Reading a designed interface on a zinc finger CGNR protein, one change at a time

The target is the zinc finger CGNR domain-containing protein from Bacteria, possibly just one domain of it, and the binder is a 63-residue minibinder.

Target sequence: MPCEHPSEPQLVGGFACLDFCNTVSGWDGPGPRERAGTPAALAAWCARVFGETPRIDAAGWARLIRLRATLHAVLDAMATRADPPAEAVAELQAEVAEAAARRRLTVTAAGGAWRDAPPADGTAVRHRLAMDALDLLLQGEPARLKRCAGHDCAWLFYDRSKNASRRWCLMADCGTSDKVRRFRQRQRSGDAV

Starting binder sequence: DEEEEEIIEVIKAALKAIAKAKKTLREIGKKGSSSPAIRYALFDLSSIELFLKYLLEELEKSQ

A model of the two together, with the target as the first chain:
Amino acid sequence: MPCEHPSEPQLVGGFACLDFCNTVSGWDGPGPRERAGTPAALAAWCARVFGETPRIDAAGWARLIRLRATLHAVLDAMATRADPPAEAVAELQAEVAEAAARRRLTVTAAGGAWRDAPPADGTAVRHRLAMDALDLLLQGEPARLKRCAGHDCAWLFYDRSKNASRRWCLMADCGTSDKVRRFRQRQRSGDAV
Amino acid sequence: DEEEEEIIEVIKAALKAIAKAKKTLREIGKKGSSSPAIRYALFDLSSIELFLKYLLEELEKSQ
Repeated sequence: MPCEHPSEPQLVGGFACLDFCNTVSGWDGPGPRERAGTPAALAAWCARVFGETPRIDAAGWARLIRLRATLHAVLDAMATRADPPAEAVAELQAEVAEAAARRRLTVTAAGGAWRDAPPADGTAVRHRLAMDALDLLLQGEPARLKRCAGHDCAWLFYDRSKNASRRWCLMADCGTSDKVRRFRQRQRSGDAV
Repeated sequence: DEEEEEIIEVIKAALKAIAKAKKTLREIGKKGSSSPAIRYALFDLSSIELFLKYLLEELEKSQ
């Protein structure tokens, strides 16, 4: 049975940029389920992810939806061990450069840190998501970035399990449905293991 | 007005063309050509569908 994704956004990817890519499901078919389909819906998603509700107008929303496609192209390629489109990498690099120019470096006795602008508008959100993706690409282990193995699920997640053995995005439907299906298959084949 | 109605019809025609393009790309992908380029095209087309649907809803609300 196929994975059923609820209408509410789910935060199971392990990075904000992955949760952002996962705001749409079924995008390769006739009936995609969109959870960030308006400026208001995207602002509500941001409130869940960042704890603050940005003011996002239609232009900012459109820029963020384009970034989602760019991030998906780069991150899905990494998850599937393919080279990403050069244009997607260049677009991400441009977003990262813009974001970095607006960051503030703080240095104290405890060390140095970058500070992001508060997520007050679509530009700040876009920059946060681009930098989160860069963190994943530079600091993450490639083998841990995966596409969910659930039936017809294409969500991306970062596997933080001990042995990097996680196969599902942790949505109950994806993992539970697959385990139930395999259990039933074993019973039908007469394999009692 | 008549210009707005024509824009609405063009948007609807574009959405139909995108649906056909997505269907064709899915079939090509099933024939053993599951290249990343096909997946990214499908994702991009879904984003364009989203933009057009949003615009269509805004135009229809103004009527």

Everything here is computed, not measured: the structures are models, each effect rests on how favourably a structure prediction model rates the interface, and whether any of these designs really binds is unknown.

Binder residue F51 lies in the second helix, where its ring packs against W61 and A62 of the target. The edit is F51L. Estimate whether it improves, impairs or maintains predicted binding.

It likely improves it, by a plain margin, and L51 joins the incumbent. The leucine keeps W61 and A62 and adds the target's I65, while the binder's Y54 picks up the target's A58. A smaller greasy side chain probably fits this patch more easily than a bulky ring.

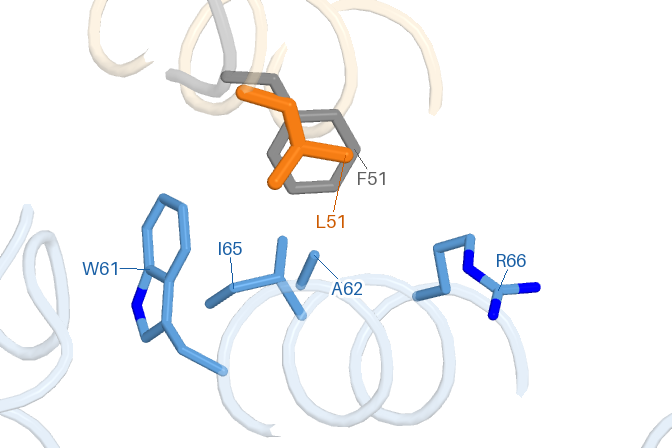
Close-up of F51L, with the old side chain in gray, the new one in orange and target residues W61, A62, I65 and R66 in blue. Each close-up shows one of several predicted models, with close polar atoms joined by dashes; a bond that most other predictions lack is treated as absent in the text.

One turn of thought away is binder L50, also in the second helix, which touches E34, G37, W61 and I65 of the target. The edit is L50Q. What verdict would you give it for binding the target?

Unfavourable: predicted binding goes down a long way, and L50 stays. The model no longer places the variant with confidence, so there are no new contacts to read. A likely reason is that glutamine puts a polar group where leucine met the greasy W61 and I65.

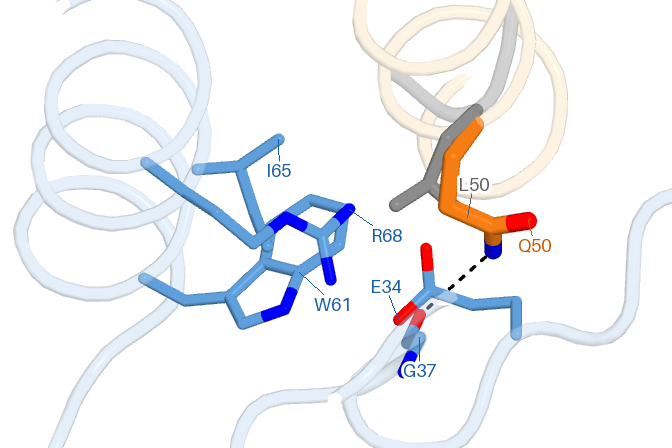
Close-up of L50Q, with target residues E34, G37, W61, I65 and R68.

Next come two edits together, E4I and S46Y. Binder E4, in the first helix, has no steady contact with the target; binder S46, in the second, only grazes the target's W27. So if I introduce both, does predicted binding go down?

No, it goes up, plainly, and both edits are carried forward. I4 still has no steady contact. Y46 packs against V24, W27 and P32 of the target and hydrogen-bonds to its E34. The large aromatic side chain with a polar hydroxyl probably accounts for much of the gain, though the pair doesn't separate the two edits.

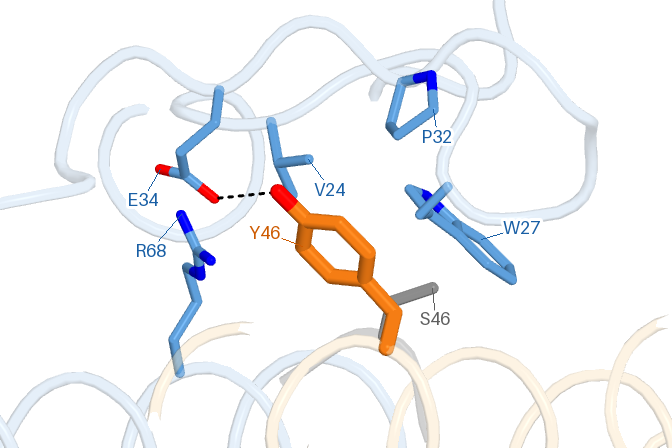
Close-up of S46Y, with target residues V24, W27, P32, E34 and R68.

With Y46 in place, L50Q can be asked again. L50 still touches the target's E34, G37, W61 and I65. Estimate whether L50Q now improves, impairs or maintains predicted binding.

It likely impairs it, plainly, and the incumbent keeps L50. This time the model does settle on a pose, but Q50 packs only on the target's E34. Binder Y40 also loses its contacts with H72 and D76. Again, the likely cost is a polar side chain in place of a greasy one.

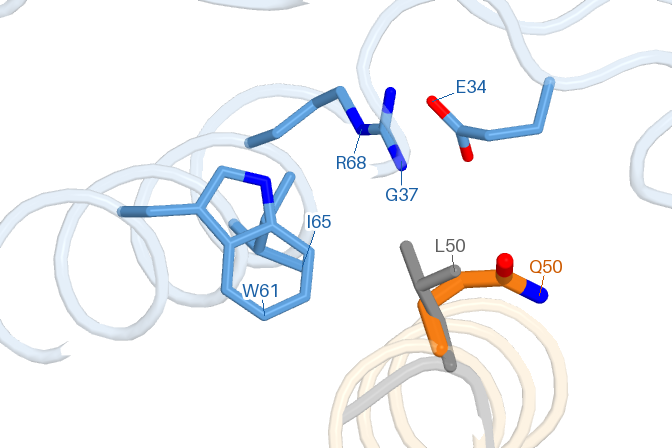
Close-up of L50Q in the design carrying Y46, with target residues E34, G37, W61, I65 and R68.

The same swap can be tried next door. Binder L51 packs against W61, A62, I65 and R66 of the target, and the edit is L51Q. What verdict would you give it?

Neutral: predicted binding is about flat, and the incumbent stays as it is. Q51 keeps W61 and A62 but gives up I65 and R66. Elsewhere, binder P36 gains A77 and P85, while Y40 trades H72 and D76 for A88. Position 51 seems to tolerate a polar side chain better than position 50 does.

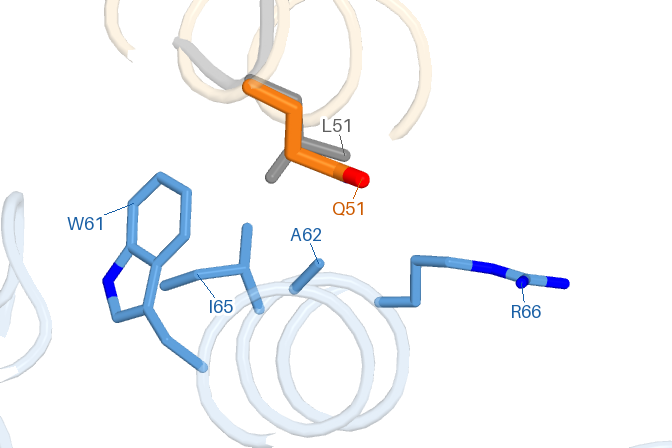
Close-up of L51Q, with target residues W61, A62, I65 and R66.

Back at binder L50, with its contacts to the target's E34, G37, W61 and I65, the edit is L50A. This one stays nonpolar but is much smaller. So if I introduce it, does predicted binding go down?

Yes, it drops a long way, and L50 stays. A50 only grazes E34 and W61. Binder Y46 gains packing on E34 and R39 gains a hydrogen bond to the target's T80, but these don't make up the loss. Size appears to matter here as well as greasiness: alanine is too short to fill leucine's place.

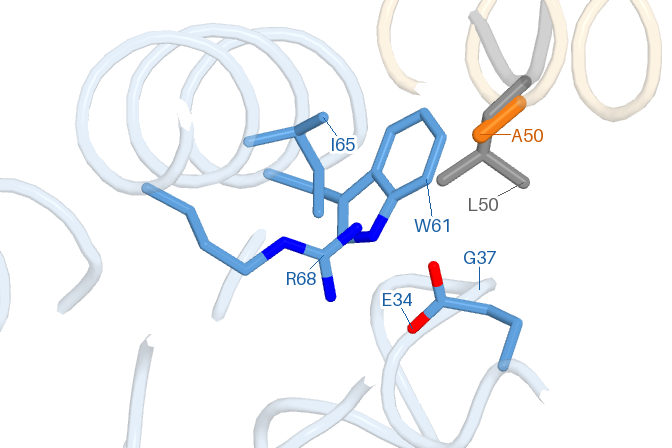
Close-up of L50A, with target residues E34, G37, W61, I65 and R68.

The next variant pairs S47D with L50I. Binder S47 lightly brushes the target's I65 and A69, and L50 makes its usual contacts with E34, G37, W61 and I65. Estimate whether the pair improves, impairs or maintains predicted binding.

It likely impairs it, by a large margin, and neither edit is kept. The model finds no dependable placement, so no new contacts can be described. Aspartate brings a negative charge close to greasy I65 and A69, which may hurt, but the two edits can't be told apart here.

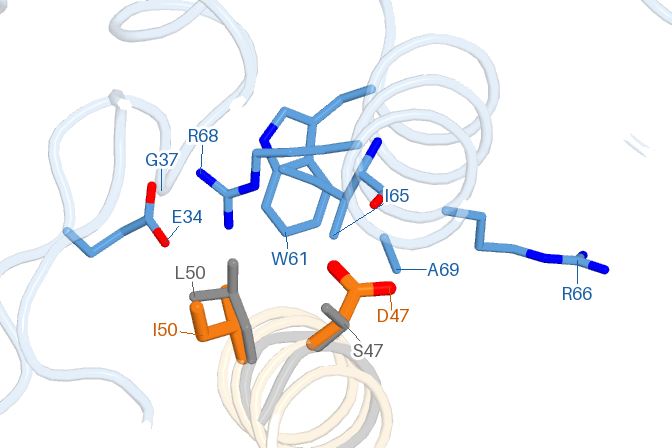
Close-up of L50I and S47D, laid onto the earlier design's pose, with target residues E34, G37, W61, I65, R66, R68 and A69.

Now three edits arrive at once: F43W, Y46E and L51D. Binder F43 packs against V24, W27, R68, A69 and H72 of the target; Y46 holds V24, W27, P32 and E34; L51 covers W61, A62, I65 and R66. What verdict would you give the set?

Unfavourable: predicted binding falls sharply, and the incumbent is unchanged. The interface can't be modelled with confidence. Two greasy or aromatic contacts become acidic, and E46 would face the target's E34 with like charge, a plausible problem, but no single edit can be blamed.

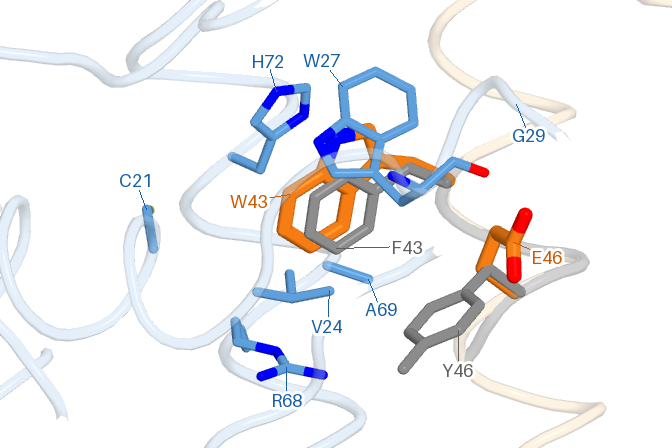
Close-up of F43W and Y46E, laid onto the earlier design's pose, with target residues C21, V24, W27, G29, R68, A69 and H72.

A gentler edit is L42I. Binder L42 packs against the target's W27. So if I introduce isoleucine, does predicted binding go down?

No, it holds about steady, and L42 remains. I42 keeps W27 and also packs on the target's D28. Leucine and isoleucine are equally greasy and alike in size, which probably explains the small effect.

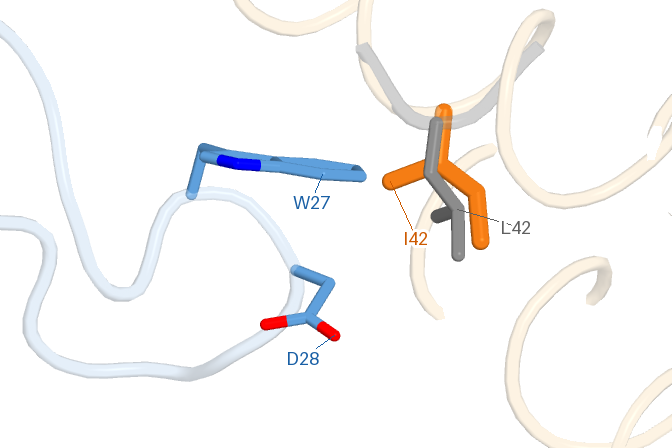
Close-up of L42I, with target residues W27 and D28.

Binder Y46 packs against V24, W27 and P32 of the target and hydrogen-bonds to E34. The edit Y46F removes only the hydroxyl. Estimate whether it improves, impairs or maintains predicted binding.

It likely impairs it, plainly, and Y46 stays. F46 still packs on V24, P32 and E34, but loses W27 and the hydrogen bond. Since the ring is otherwise the same, the hydroxyl probably earns its place.

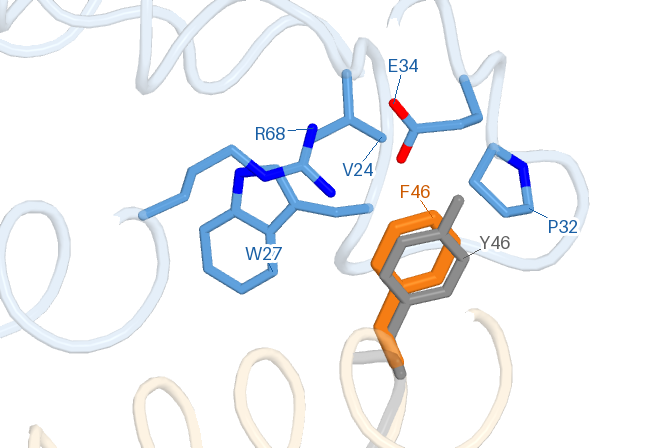
Close-up of Y46F, with target residues V24, W27, P32, E34 and R68.

Another small greasy residue can be tested at binder position 50, where leucine touches the target's E34, G37, W61 and I65. The edit is L50V. What verdict would you give it?

Neutral: predicted binding is about flat, and L50 stays. V50 gives up E34 and G37 but keeps W61 and I65. Keeping the greasy pair may be what matters most, since valine holds where alanine and glutamine don't.

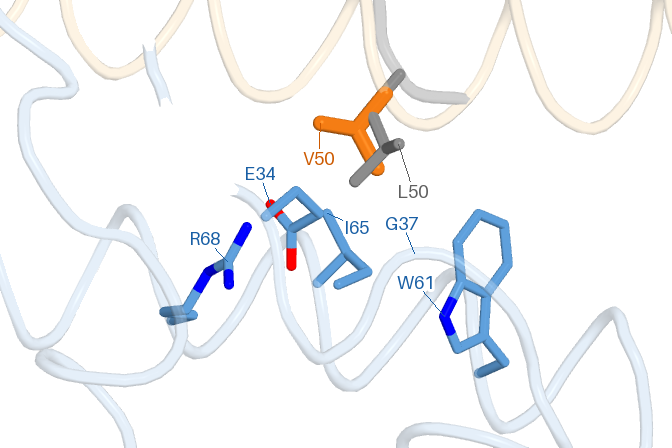
Close-up of L50V, with target residues E34, G37, W61, I65 and R68.

The next variant changes neighbours together: L50F and L51E. Binder L50 touches the target's E34, G37, W61 and I65, and L51 touches W61, A62, I65 and R66. So if I introduce both, does predicted binding go down?

Yes, it drops a long way, and neither edit is kept. No trustworthy pose emerges. Phenylalanine is greasy but larger, and glutamate adds charge beside a greasy patch; either could contribute, and the pair doesn't say which.

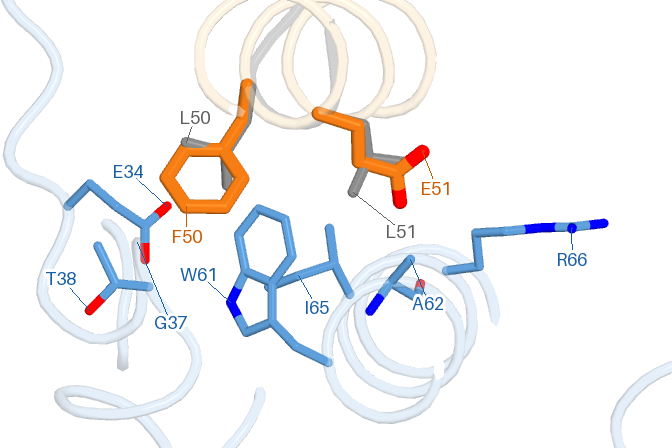
Close-up of L50F and L51E, laid onto the earlier design's pose, with target residues E34, G37, T38, W61, A62, I65 and R66.

Three more edits come as a set: Y46A, L50I and Y54F. Binder Y46 and L50 make the contacts already described, and Y54 packs against T38, P39, A58 and W61 of the target. Estimate whether the set improves, impairs or maintains predicted binding.

It likely impairs it, plainly, and the incumbent stands. A46 only grazes W27, I50 keeps E34, G37 and W61 but not I65, and F54 loses only T38. The largest loss of contact is at position 46, so the missing tyrosine is a reasonable suspect, though not an isolated one.

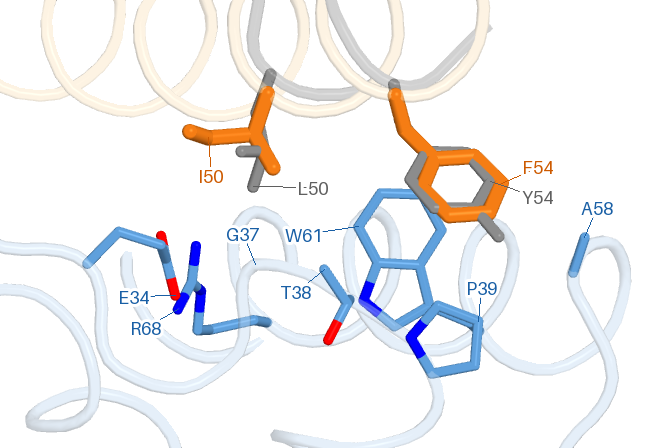
Close-up of Y54F and L50I, with target residues E34, G37, T38, P39, A58, W61 and R68.

Another set combines D44S, I48E and L51V. Binder D44 grazes the target's A69, I48 has no steady contact, and L51 packs on W61, A62, I65 and R66. What verdict would you give it?

Favourable: predicted binding goes up plainly, and all three edits are carried forward. S44 still only grazes A69. E48 packs on R66 and forms a salt bridge with it, while V51 keeps W61, A62 and I65. Opposite charges meeting at R66 may well help, but the three edits share the credit.

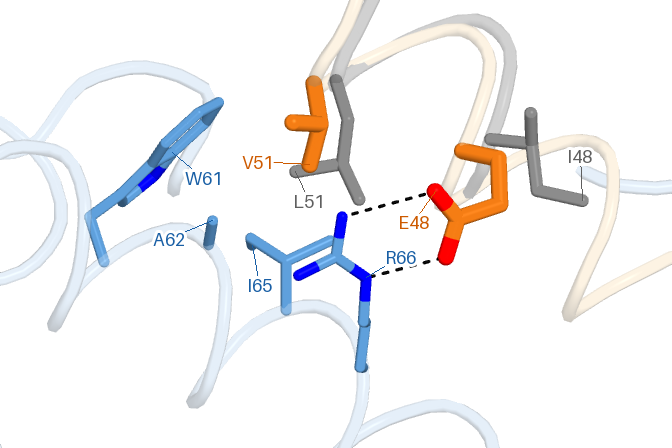
Close-up of L51V and I48E, with target residues W61, A62, I65 and R66.

If one glutamate sits well, would a second beside it? Binder S47 lightly brushes the target's I65 and A69, and the edit is S47E. So if I introduce it, does predicted binding go down?

Yes, it drops, plainly, and S47 stays. E47 does gain contacts: it packs on I65 and A69, forms a salt bridge with R68 and hydrogen-bonds to the backbone of A69. But binder E48 loses R66 altogether. The new charge pair perhaps comes at the old one's expense, though the contacts alone don't settle it.

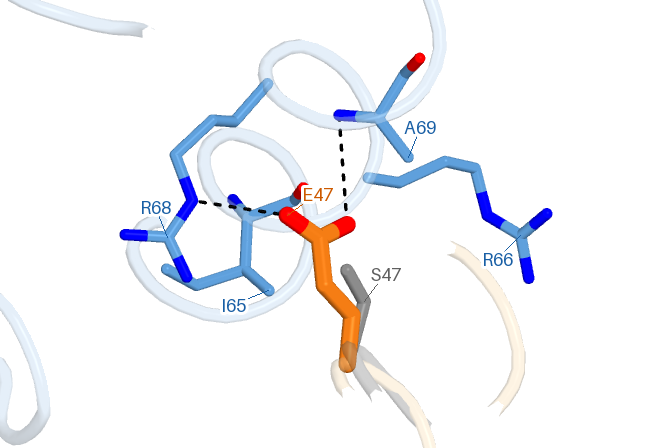
Close-up of S47E, with target residues I65, R66, R68 and A69.

The next set is Y40N, E48Q and L50N. Binder Y40 packs on A69, A73, P85 and A88 of the target and hydrogen-bonds to E91; E48 pairs with R66; L50 touches E34, G37, W61 and I65. Estimate whether the set improves, impairs or maintains predicted binding.

It likely impairs it, by a large margin, and none of it is kept. N40 only grazes A73 and P85, Q48 has no steady contact, and N50 keeps W61 and a hydrogen bond to E34. Packing and charge are lost together, so the blame can't be divided.

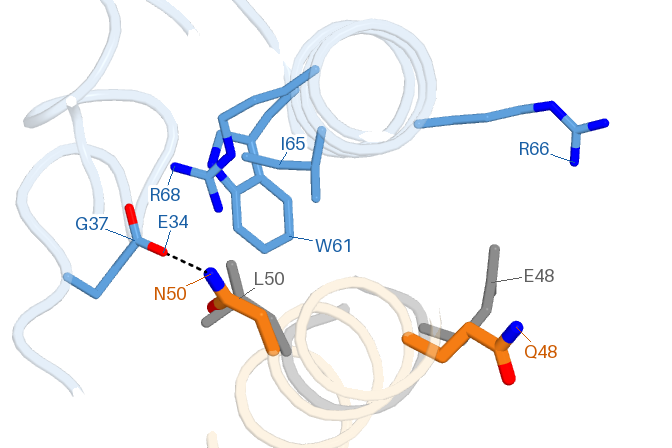
Close-up of L50N and E48Q, with target residues E34, G37, W61, I65, R66 and R68.

The overall best is therefore the variant that brought in S44, E48 and V51, on top of I4 and Y46. It is predicted to be far better than the start, with a confidently modelled interface.

Final binder sequence: DEEIEEIIEVIKAALKAIAKAKKTLREIGKKGSSSPAIRYALFSLYSEELVLKYLLEELEKSQ

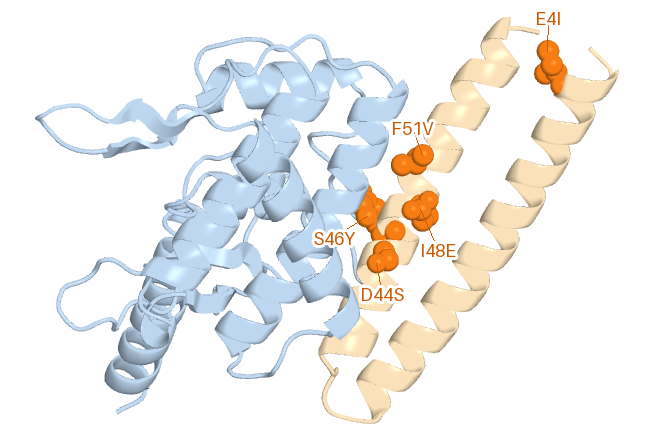
The whole final complex, with the target in pale blue, the binder in pale orange and the side chains that differ from the start as orange spheres.

What does this target want from a binder? The predictions favor a second helix that lays greasy side chains over the target's W61 and I65. Position 50 is the most demanding: leucine serves, valine holds, and alanine or glutamine alone costs binding. Isoleucine there appears only in losing company, so it remains open. Position 51 is more forgiving: leucine beats phenylalanine, glutamine holds, and valine belongs to a winning set. Acids there appear only in losing sets.

Position 46 favors tyrosine, whose ring meets V24, W27 and P32 and whose hydroxyl appears to matter near E34. Position 42 accepts leucine or isoleucine against W27. Position 48 seems to suit glutamate facing R66, though never tested alone. At position 47, keep the small serine: glutamate alone lowers the prediction, and aspartate appears only in a losing pair.

Binder P36, R39, Y40, F43 and Y54 also line the modelled interface, with R39 forming a salt bridge to the target's D76. They are best kept, but with less certainty, because they are changed only alongside other edits or not at all. Above all, avoid polar or undersized side chains at position 50, and don't assume that an added contact means a better design.